Q: What surface of the target does this minibinder cover?

A: The target is a DUF3055 domain-containing protein from Bacillales, possibly just one domain of it. The binder lays a strand along the edge of the target's sheet and also covers part of the sheet's face and a neighboring helix. All structures and effects here are computed predictions, assessed at the interface, rather than measurements.

Q: Here is the target: MKLDILLEEVERQQIGYHCIVSNSHRYDIAVTYSQQFLGKAMVTSIQNGRMVLLSQEDIGEEQYWATRLGIEVEDIEEFQSFFYMILQSQRLEEQY

And the starting binder: RESLREQLRRYLPDLSDESVERLLRAMPNPESVSFEVYREGNLTIYEFEFRDSGISLSVIVKGGSLTAEEVAELVLDQLEFLKENQ

Computed backbone of the complex, before any changes:
């Protein structure tokens, strides 16, 4: 029966561990992507244990994520570039 | 197919033989690991992909570059952290 084959699909979850280095700071960030997050990535600061769910639309909300993740003002621009990079859905799904 | 050792030599030619071996020993299955260095805007990304587990591990730096040895030490620190917290 062809319908038995529909149960062979498995959801893949990807996790990235990133060490982001600025001139004077080191940030250890974990990023988790799942379809359960409805197109957002879970971004966790290993240093303070806090998390945010981010989509590309949230990148401009720097007060929101910088405060929660403990990111210094001088490093916000680097993190915006980082977030744009990691929130490309095709790249996240191709990390298998 | 290019091995992880060959990728390390290509992207980090200044990396010492000792550091290459330290990195290879720190990885449980180096045959399933790939390494790439690329730029995105003003960022330089040093990225390892562990195909068996679906994990990626990266060092990301703005504007400047780390030496090959500094990259290796940061990656070894990340690998140690992951082993201790599993």
């Amino acid at each position: 029966m062809k319908l038995d084959i529909l149960l062979e699909e498995v959801e893949r979850q990807q996790i990235g561990y990133h060490c982001i280095v600025s001139n004077s700071h080191r940030y250890d960030i974990a990023v988790t992507y799942s379809q359960q997050f409805l197109g957002k990535a879970m971004v966790t600061s290993i240093q303070n244990g806090r998390m945010v769910l981010l989509s590309q639309e949230d990148i401009g909300e720097e007060q929101y994520w910088a405060t929660r993740l403990g990111i210094e003002v001088e490093d916000i621009e680097e993190f915006q570039s980082f977030f744009y990079m990691i929130l490309q859905s095709q790249r996240l799904e191709e990390q298998y | 197919r290019e091995s992880l050792r060959e990728q390390l030599r290509r992207y980090l030619p200044d990396l010492s033989d000792e550091s290459v071996e330290r990195l290879l020993r720190a990885m449980p299955n180096p045959e399933s690991v790939s390494f790439e260095v690329y730029r995105e805007g003003n960022l330089t990304i040093y990225e390892f992909e562990f195909r068996d587990s679906g994990i990626s591990l990266s060092v990301i730096v703005k504007g400047g570059s780390l030496t090959a040895e500094e990259v290796a030490e940061l990656v070894l620190d990340q690998l140690e952290f992951l082993k201790e917290n599993q």

Each step makes substitutions in the template, the best design so far. Is binding lost with V75->I? The binder's V75, in its third helix, has no steady target contact.

A: Yes, predicted binding declines sharply, so valine stays. Isoleucine makes no steady contact either, and the interface contacts don't explain the loss.

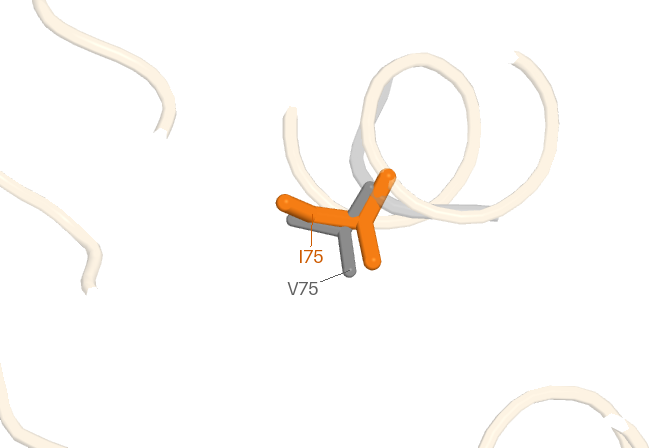
V75->I, with no target residue near enough to draw; close-ups show old side chains in gray, new ones in orange and target residues in blue. The close-ups each come from a single predicted structure, whose polar contacts are dashed; some don't hold up in repeat predictions, and the text doesn't count them.

Q: D77, on the same helix, forms a salt bridge with the target's R26. Can I order D77->T without worrying about losing binding?

A: No, binding likely drops a long way. The binder can no longer be placed confidently on the target. Threonine is uncharged, and the missing attraction to arginine is a plausible cause. The template keeps D77.

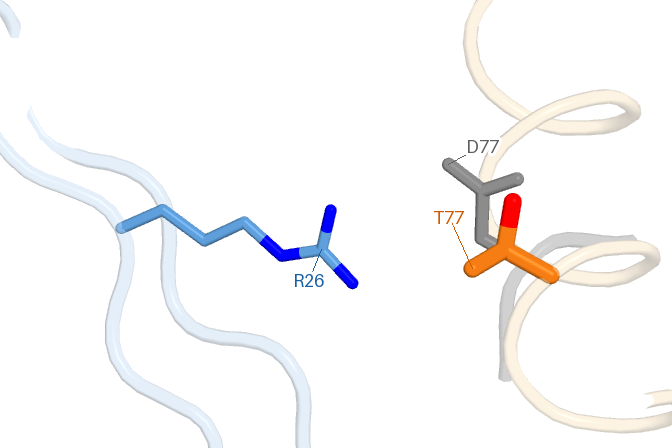
D77->T beside the target's R26.

Q: Is V59->I + Q78->M expected to keep, gain or lose binding? V59, on the binder's third strand, grazes the target's C19 and V21, while Q78, on its third helix, brushes Y17, H18 and C19.

A: It is likely to lose binding, and the pair is dropped. I59 stays marginal and M78 packs against all the residues glutamine brushed, but the binder's L43 loses the target's E78. Losing the polar amide may matter, though neither substitution is isolated.

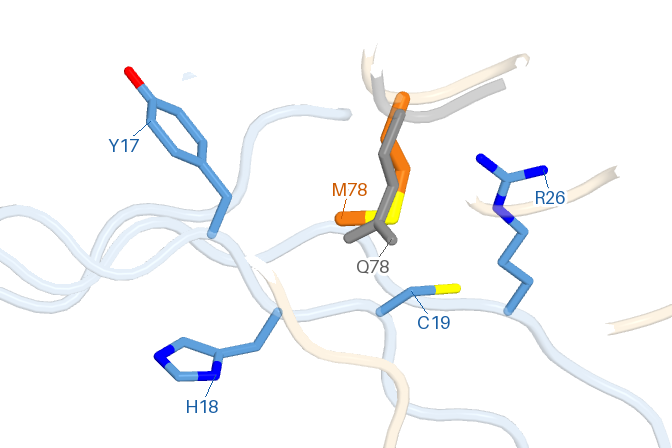
Q78->M with the target's Y17, H18, C19 and R26.

Q: Consider E40->D, where the binder's first strand rests on the target's M85. Does it raise, lower or preserve binding?

A: It preserves predicted binding, leaving the template unchanged. Aspartate still reaches M85, so the shorter acid appears sufficient. Elsewhere, the binder's L66 picks up the target's V21, while L43 loses E78.

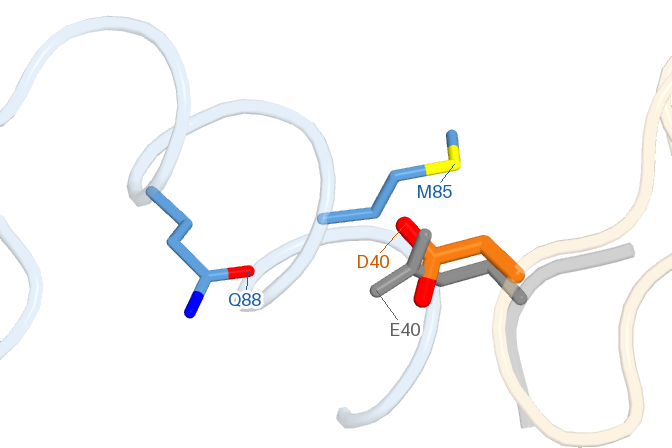
E40->D with the target's M85 and Q88.

Q: I'm thinking about F81->Y in the binder's third helix, where the ring lies against the target's I46. Worth it?

A: Probably, yes. A gain in binding is predicted, and Y81 enters the template. Tyrosine keeps the I46 contact. Its hydroxyl may suit a partly exposed spot, but no new hydrogen bond to the target appears to explain the gain.

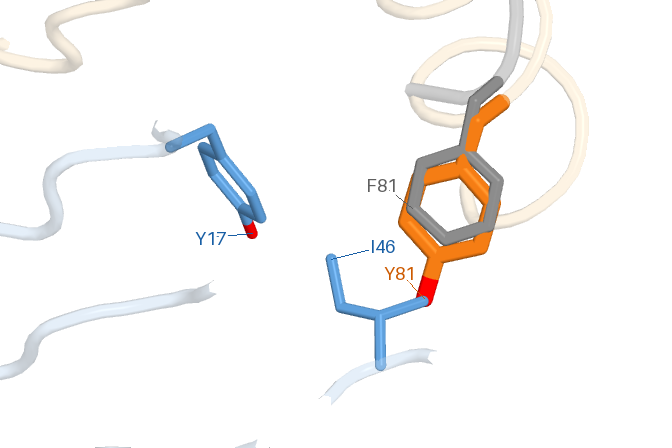
F81->Y with the target's Y17 and I46.

Q: Is binding lost with L74->N? This leucine in the binder's third helix packs against the target's C19 and R26.

A: Yes, predicted binding declines steeply, and leucine stays. The model finds no reliable placement for the binder. Asparagine is small and polar, probably a poor cover for cysteine and the hydrocarbon stretch of arginine.

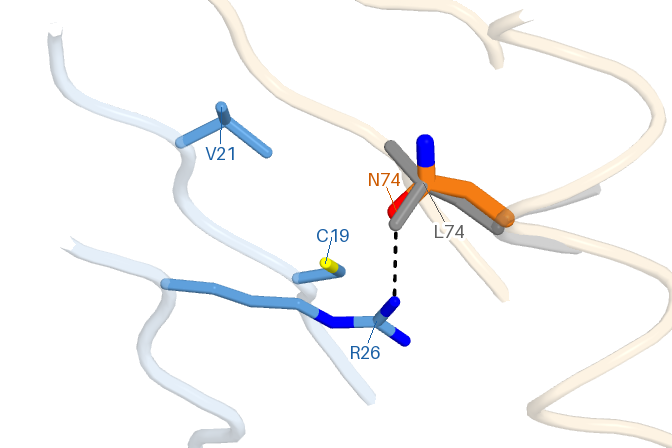
L74->N with the target's C19, V21 and R26.

Q: Can I safely order I60->T? On the binder's third strand, I60 packs against the target's H18, I20 and F82, and its backbone hydrogen bonds to C19 and V21.

A: No, binding likely drops, so I60 remains. Threonine keeps the backbone bonds and touches I20 and F82, but loses H18. A smaller, more polar side chain presumably fills this largely hydrophobic site less well.

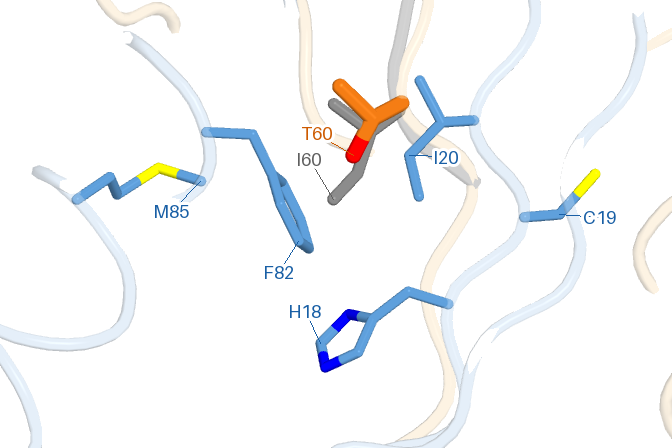
I60->T with the target's H18, C19, I20, F82 and M85.

Q: What is expected of L43->S + V59->I? L43, on the binder's second strand, rests on the target helix at E78, S81 and F82, and V59 only skims C19 and V21.

A: The variant is likely to lose much of its binding and is set aside. S43 hydrogen bonds to E78 but gives up the packing, while I59 packs on C19. The binder's K62 gains a backbone bond to V21, and I60 loses H18. Uncovering the helix could be the main cost, though V59->I has now appeared in two losing pairs.

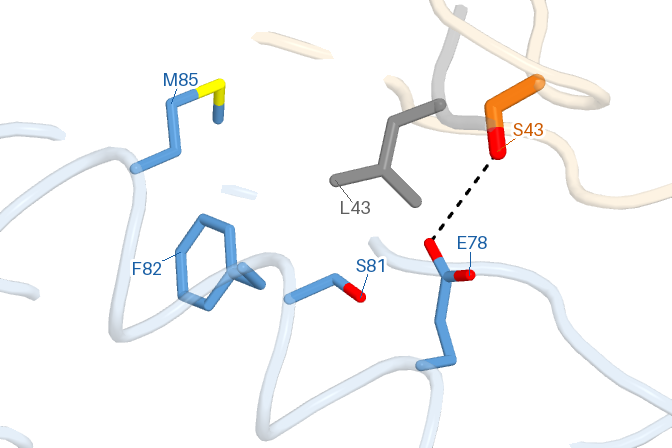
L43->S with the target's E78, S81, F82 and M85.

Q: Consider S56->Y + L74->V. The binder's S56, on its third strand, pairs through its backbone with the target's I15 and Y17, and L74 covers C19 and R26. Which way does binding move?

A: The pair lowers predicted binding and is not kept. Y56 retains the pairing and adds contact with Q14, and the binder's K62 gains a backbone bond to V21. V74 reaches C19 but not R26, so valine may be too short, although the tyrosine could share the blame.

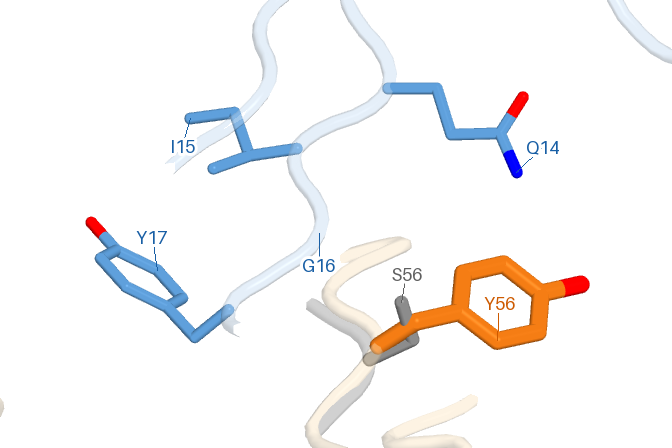
S56->Y with the target's Q14, I15, G16 and Y17.

Q: Would I55->Q + S58->Q be worth it, on that same strand? I55 leans on the target's Y17. S58 makes backbone bonds to Y17 and C19 and also hydrogen bonds to H18.

A: Probably not; binding is predicted to fall heavily, so the template stands. No dependable docked arrangement emerges. Glutamine could weaken the hydrophobic contact at 55, crowd the serine's space at 58, or both.

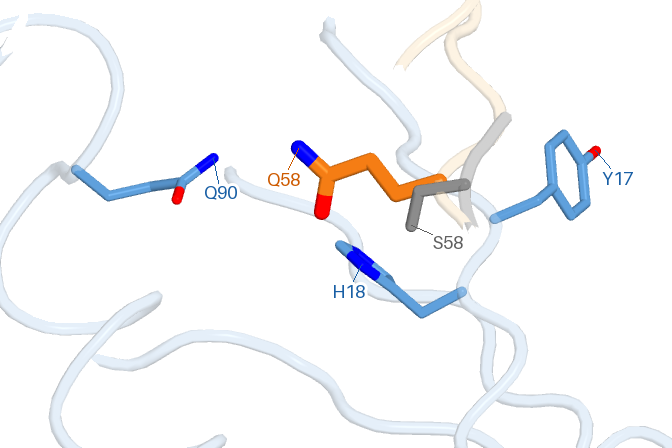
S58->Q with the target's Y17, H18 and Q90.

Q: Is binding lost with L43->I + L66->M? The binder's L43 sits on the target's E78, S81 and F82, and L66, in a loop, sits on V21.

A: Yes, predicted binding declines severely, and both leucines stay. The binder's position becomes uncertain. Both substitutions are hydrophobic, which suggests that shape matters at one or both sites.

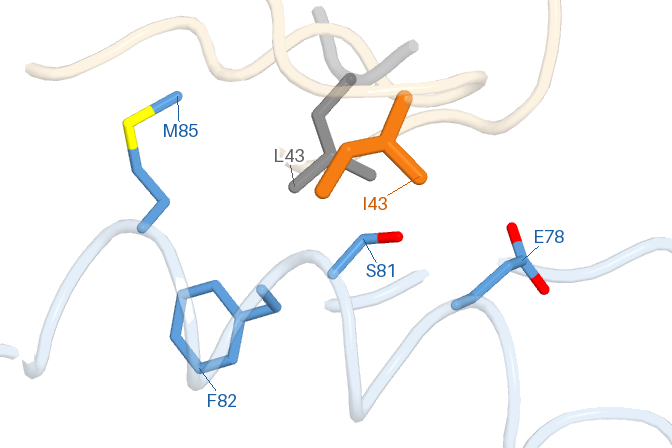
L43->I with the target's E78, S81, F82 and M85.

Q: Can I order Q78->L without risking binding? The binder's glutamine only lightly touches the target's Y17, H18 and C19.

A: No, binding likely drops substantially, so Q78 stays. Leucine packs on C19, but, like the earlier methionine, its side chain cannot replace an amide's hydrogen bonding. This spot beside the target strand seems to prefer a polar group.

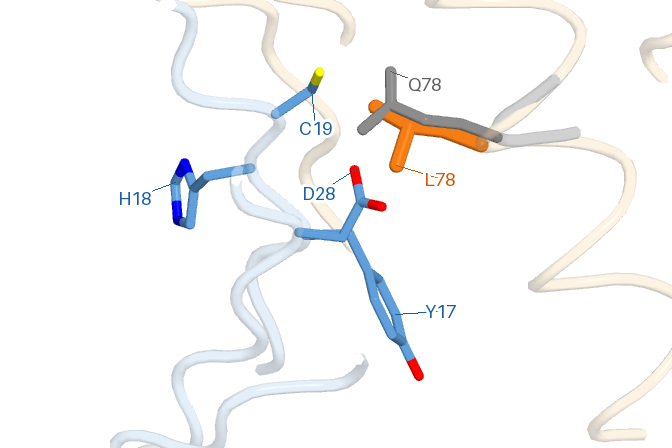
Q78->L with the target's Y17, H18, C19 and D28.

Q: Should S56->T keep, gain or lose binding? Here the binder's backbone pairs with the target's I15 and Y17.

A: It is likely to gain binding, and T56 joins the template. The backbone bonds are the same. Threonine's branched side chain favors an extended conformation, so it may steady the pairing strand.

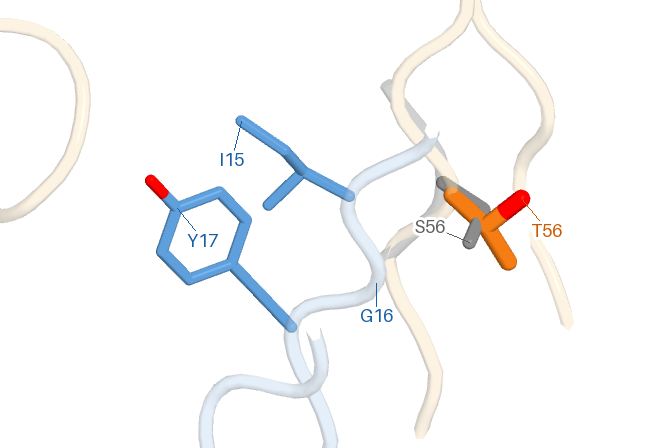
S56->T with the target's I15, G16 and Y17.

Q: Consider R51->P + K62->P. The binder's R51, in a loop, has no steady target contact. K62, on the third strand, forms a salt bridge with the target's E77, packs on E78 and bonds to it through the backbone. What happens to binding?

A: The pair raises predicted binding, and both prolines are carried forward. P51 stays off the target. P62 gives up the polar bonds and nestles against I20, S22 and E78. The binder also gains a hydrogen bond from N42 to E78, packing of L43 on M85, and a backbone bond from G54 to I15. Proline's rigidity may settle the strand into a better fit, but the credit can't be divided.

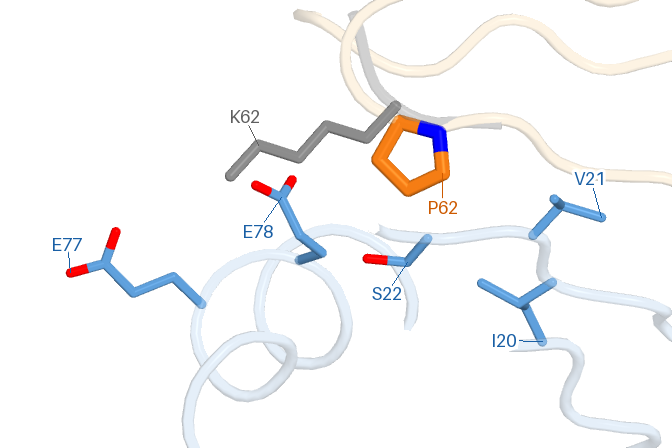
K62->P with the target's I20, V21, S22, E77 and E78.

Q: I'm thinking about N42->K + Y81->F. The binder's loop residue N42 hydrogen bonds to the target's E78, and Y81 touches I46. Worth it?

A: Probably not; binding is predicted to fall, and neither is adopted. Despite its charge, K42 finds no steady partner. F81 touches Y17 and I46, while the binder's P62 loses S22. Undoing the favorable tyrosine probably contributes, and the lost hydrogen bond may too.

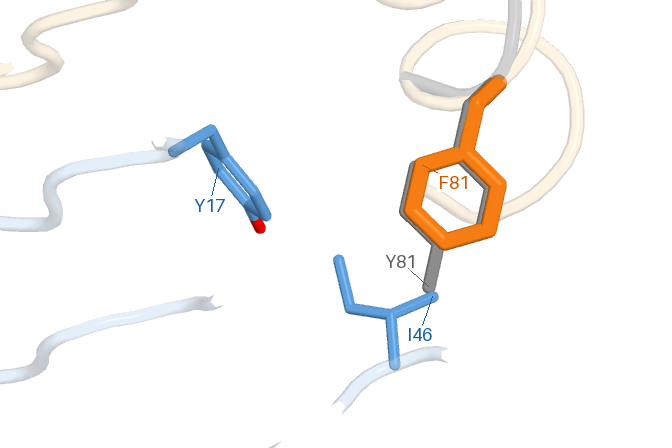
Y81->F with the target's Y17 and I46.

Q: Is binding lost with N29->H, in a binder loop with no lasting target contact?

A: No, it's preserved in the prediction, and the template keeps N29. Histidine also stays clear of the target, which probably explains the indifference.

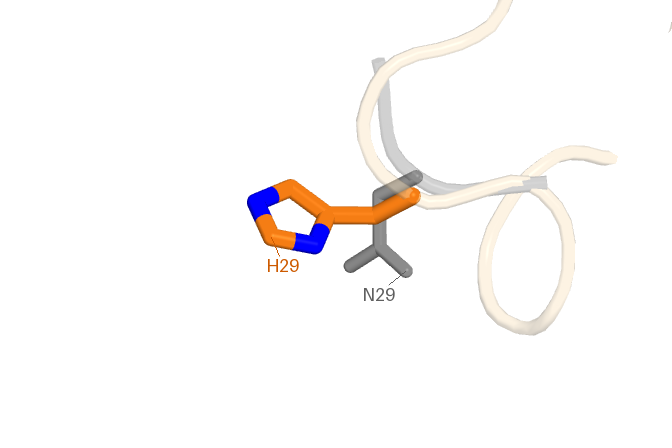
N29->H, with no target residue close enough to draw.

Q: Can I order L74->Y + L82->I without losing binding? In the binder's third helix, L74 contacts the target's C19 and R26, and L82 contacts Y17.

A: Yes, binding should hold steady, though without a gain the template stays as it is. Y74 covers C19 and R26 and extends to V21, while I82 keeps Y17. Alongside the asparagine and valine variants, this suggests that position 74 needs enough nonpolar bulk to span C19 and R26.

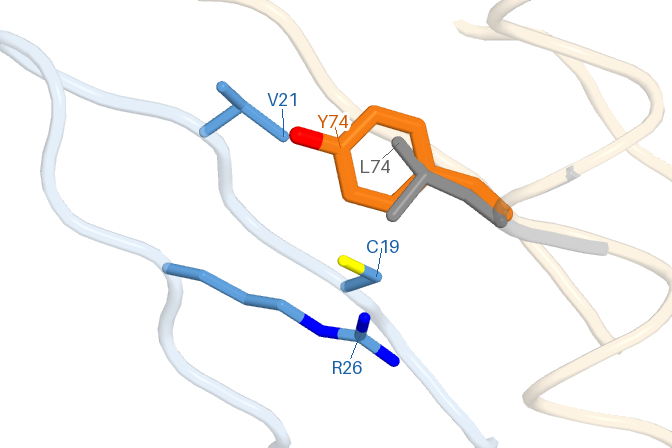
L74->Y with the target's C19, V21 and R26.

Q: What is the expectation for V20->I + S65->K? V20 is in the binder's second helix and S65 is in a loop, neither steadily touching the target.

A: It is likely to lose binding, so both are discarded. The binder's I20 makes no steady contact, and K65 just grazes the target's N23. Elsewhere, the binder's N42 loses the target's E78, L43 loses M85, and P62 loses I20. That suggests an indirect shift in fit, from either substitution.

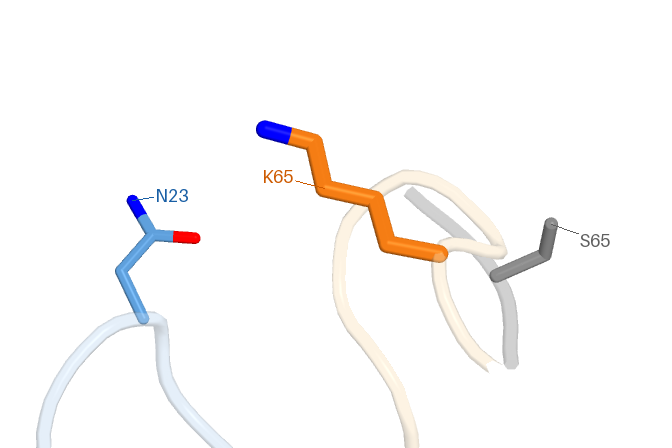
S65->K beside the target's N23.

Q: Consider D52->E, at a binder loop position with no steady target contact. Does it raise, lower or preserve binding?

A: It preserves predicted binding, and D52 stays. Glutamate carries the same charge and likewise finds no steady partner.

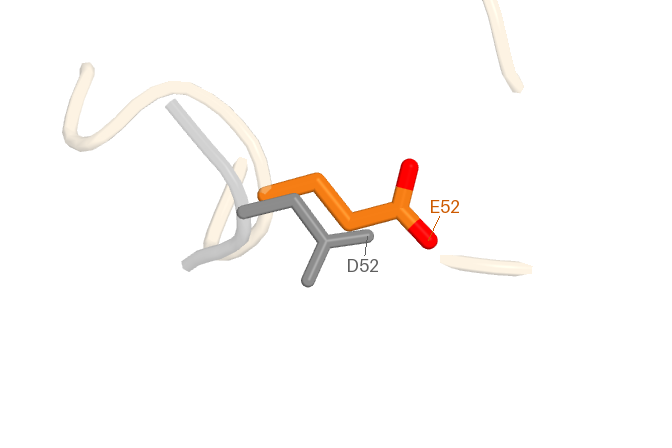
D52->E, with no target residue within drawing range.

Q: Which design comes out best overall?

A: The template carrying R51->P + S56->T + K62->P + F81->Y. It is predicted to bind far better than the start, with a confidently modelled interface.

Its sequence is: RESLREQLRRYLPDLSDESVERLLRAMPNPESVSFEVYREGNLTIYEFEFPDSGITLSVIVPGGSLTAEEVAELVLDQLEYLKENQ

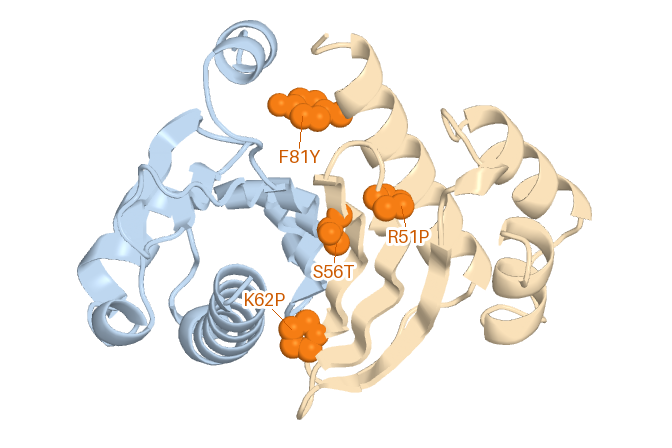
The final complex, with the target in pale blue, the binder in pale orange and the side chains that differ from the start as orange spheres.

Q: So what does this target want from a binder?

A: The predictions favor a strand paired with the target's edge from I15 to V21. On the binder, that means threonine at 56, a large hydrophobic residue at 60 and, on evidence from paired substitutions, isoleucine at 55, serine at 58 and prolines at 51 and 62. Against the target helix, they favor keeping L43 for packing and N42 for its bond to E78, while either acid serves at 40.

The binder's third helix does best with nonpolar bulk at 74, aspartate at 77 opposite the target's R26, tyrosine at 81 against I46, and a hydrophobic residue at 82 against Y17. Glutamine is favored at 78, where it hydrogen bonds to the backbone of the target's Y17 in the final model.

The predictions argue against small polar residues at 43, 60 and 74, removing the charge at 77, and hydrophobic replacements at 78. They also caution against assuming that a position off the interface is free to change, since even V75->I carries a large predicted cost.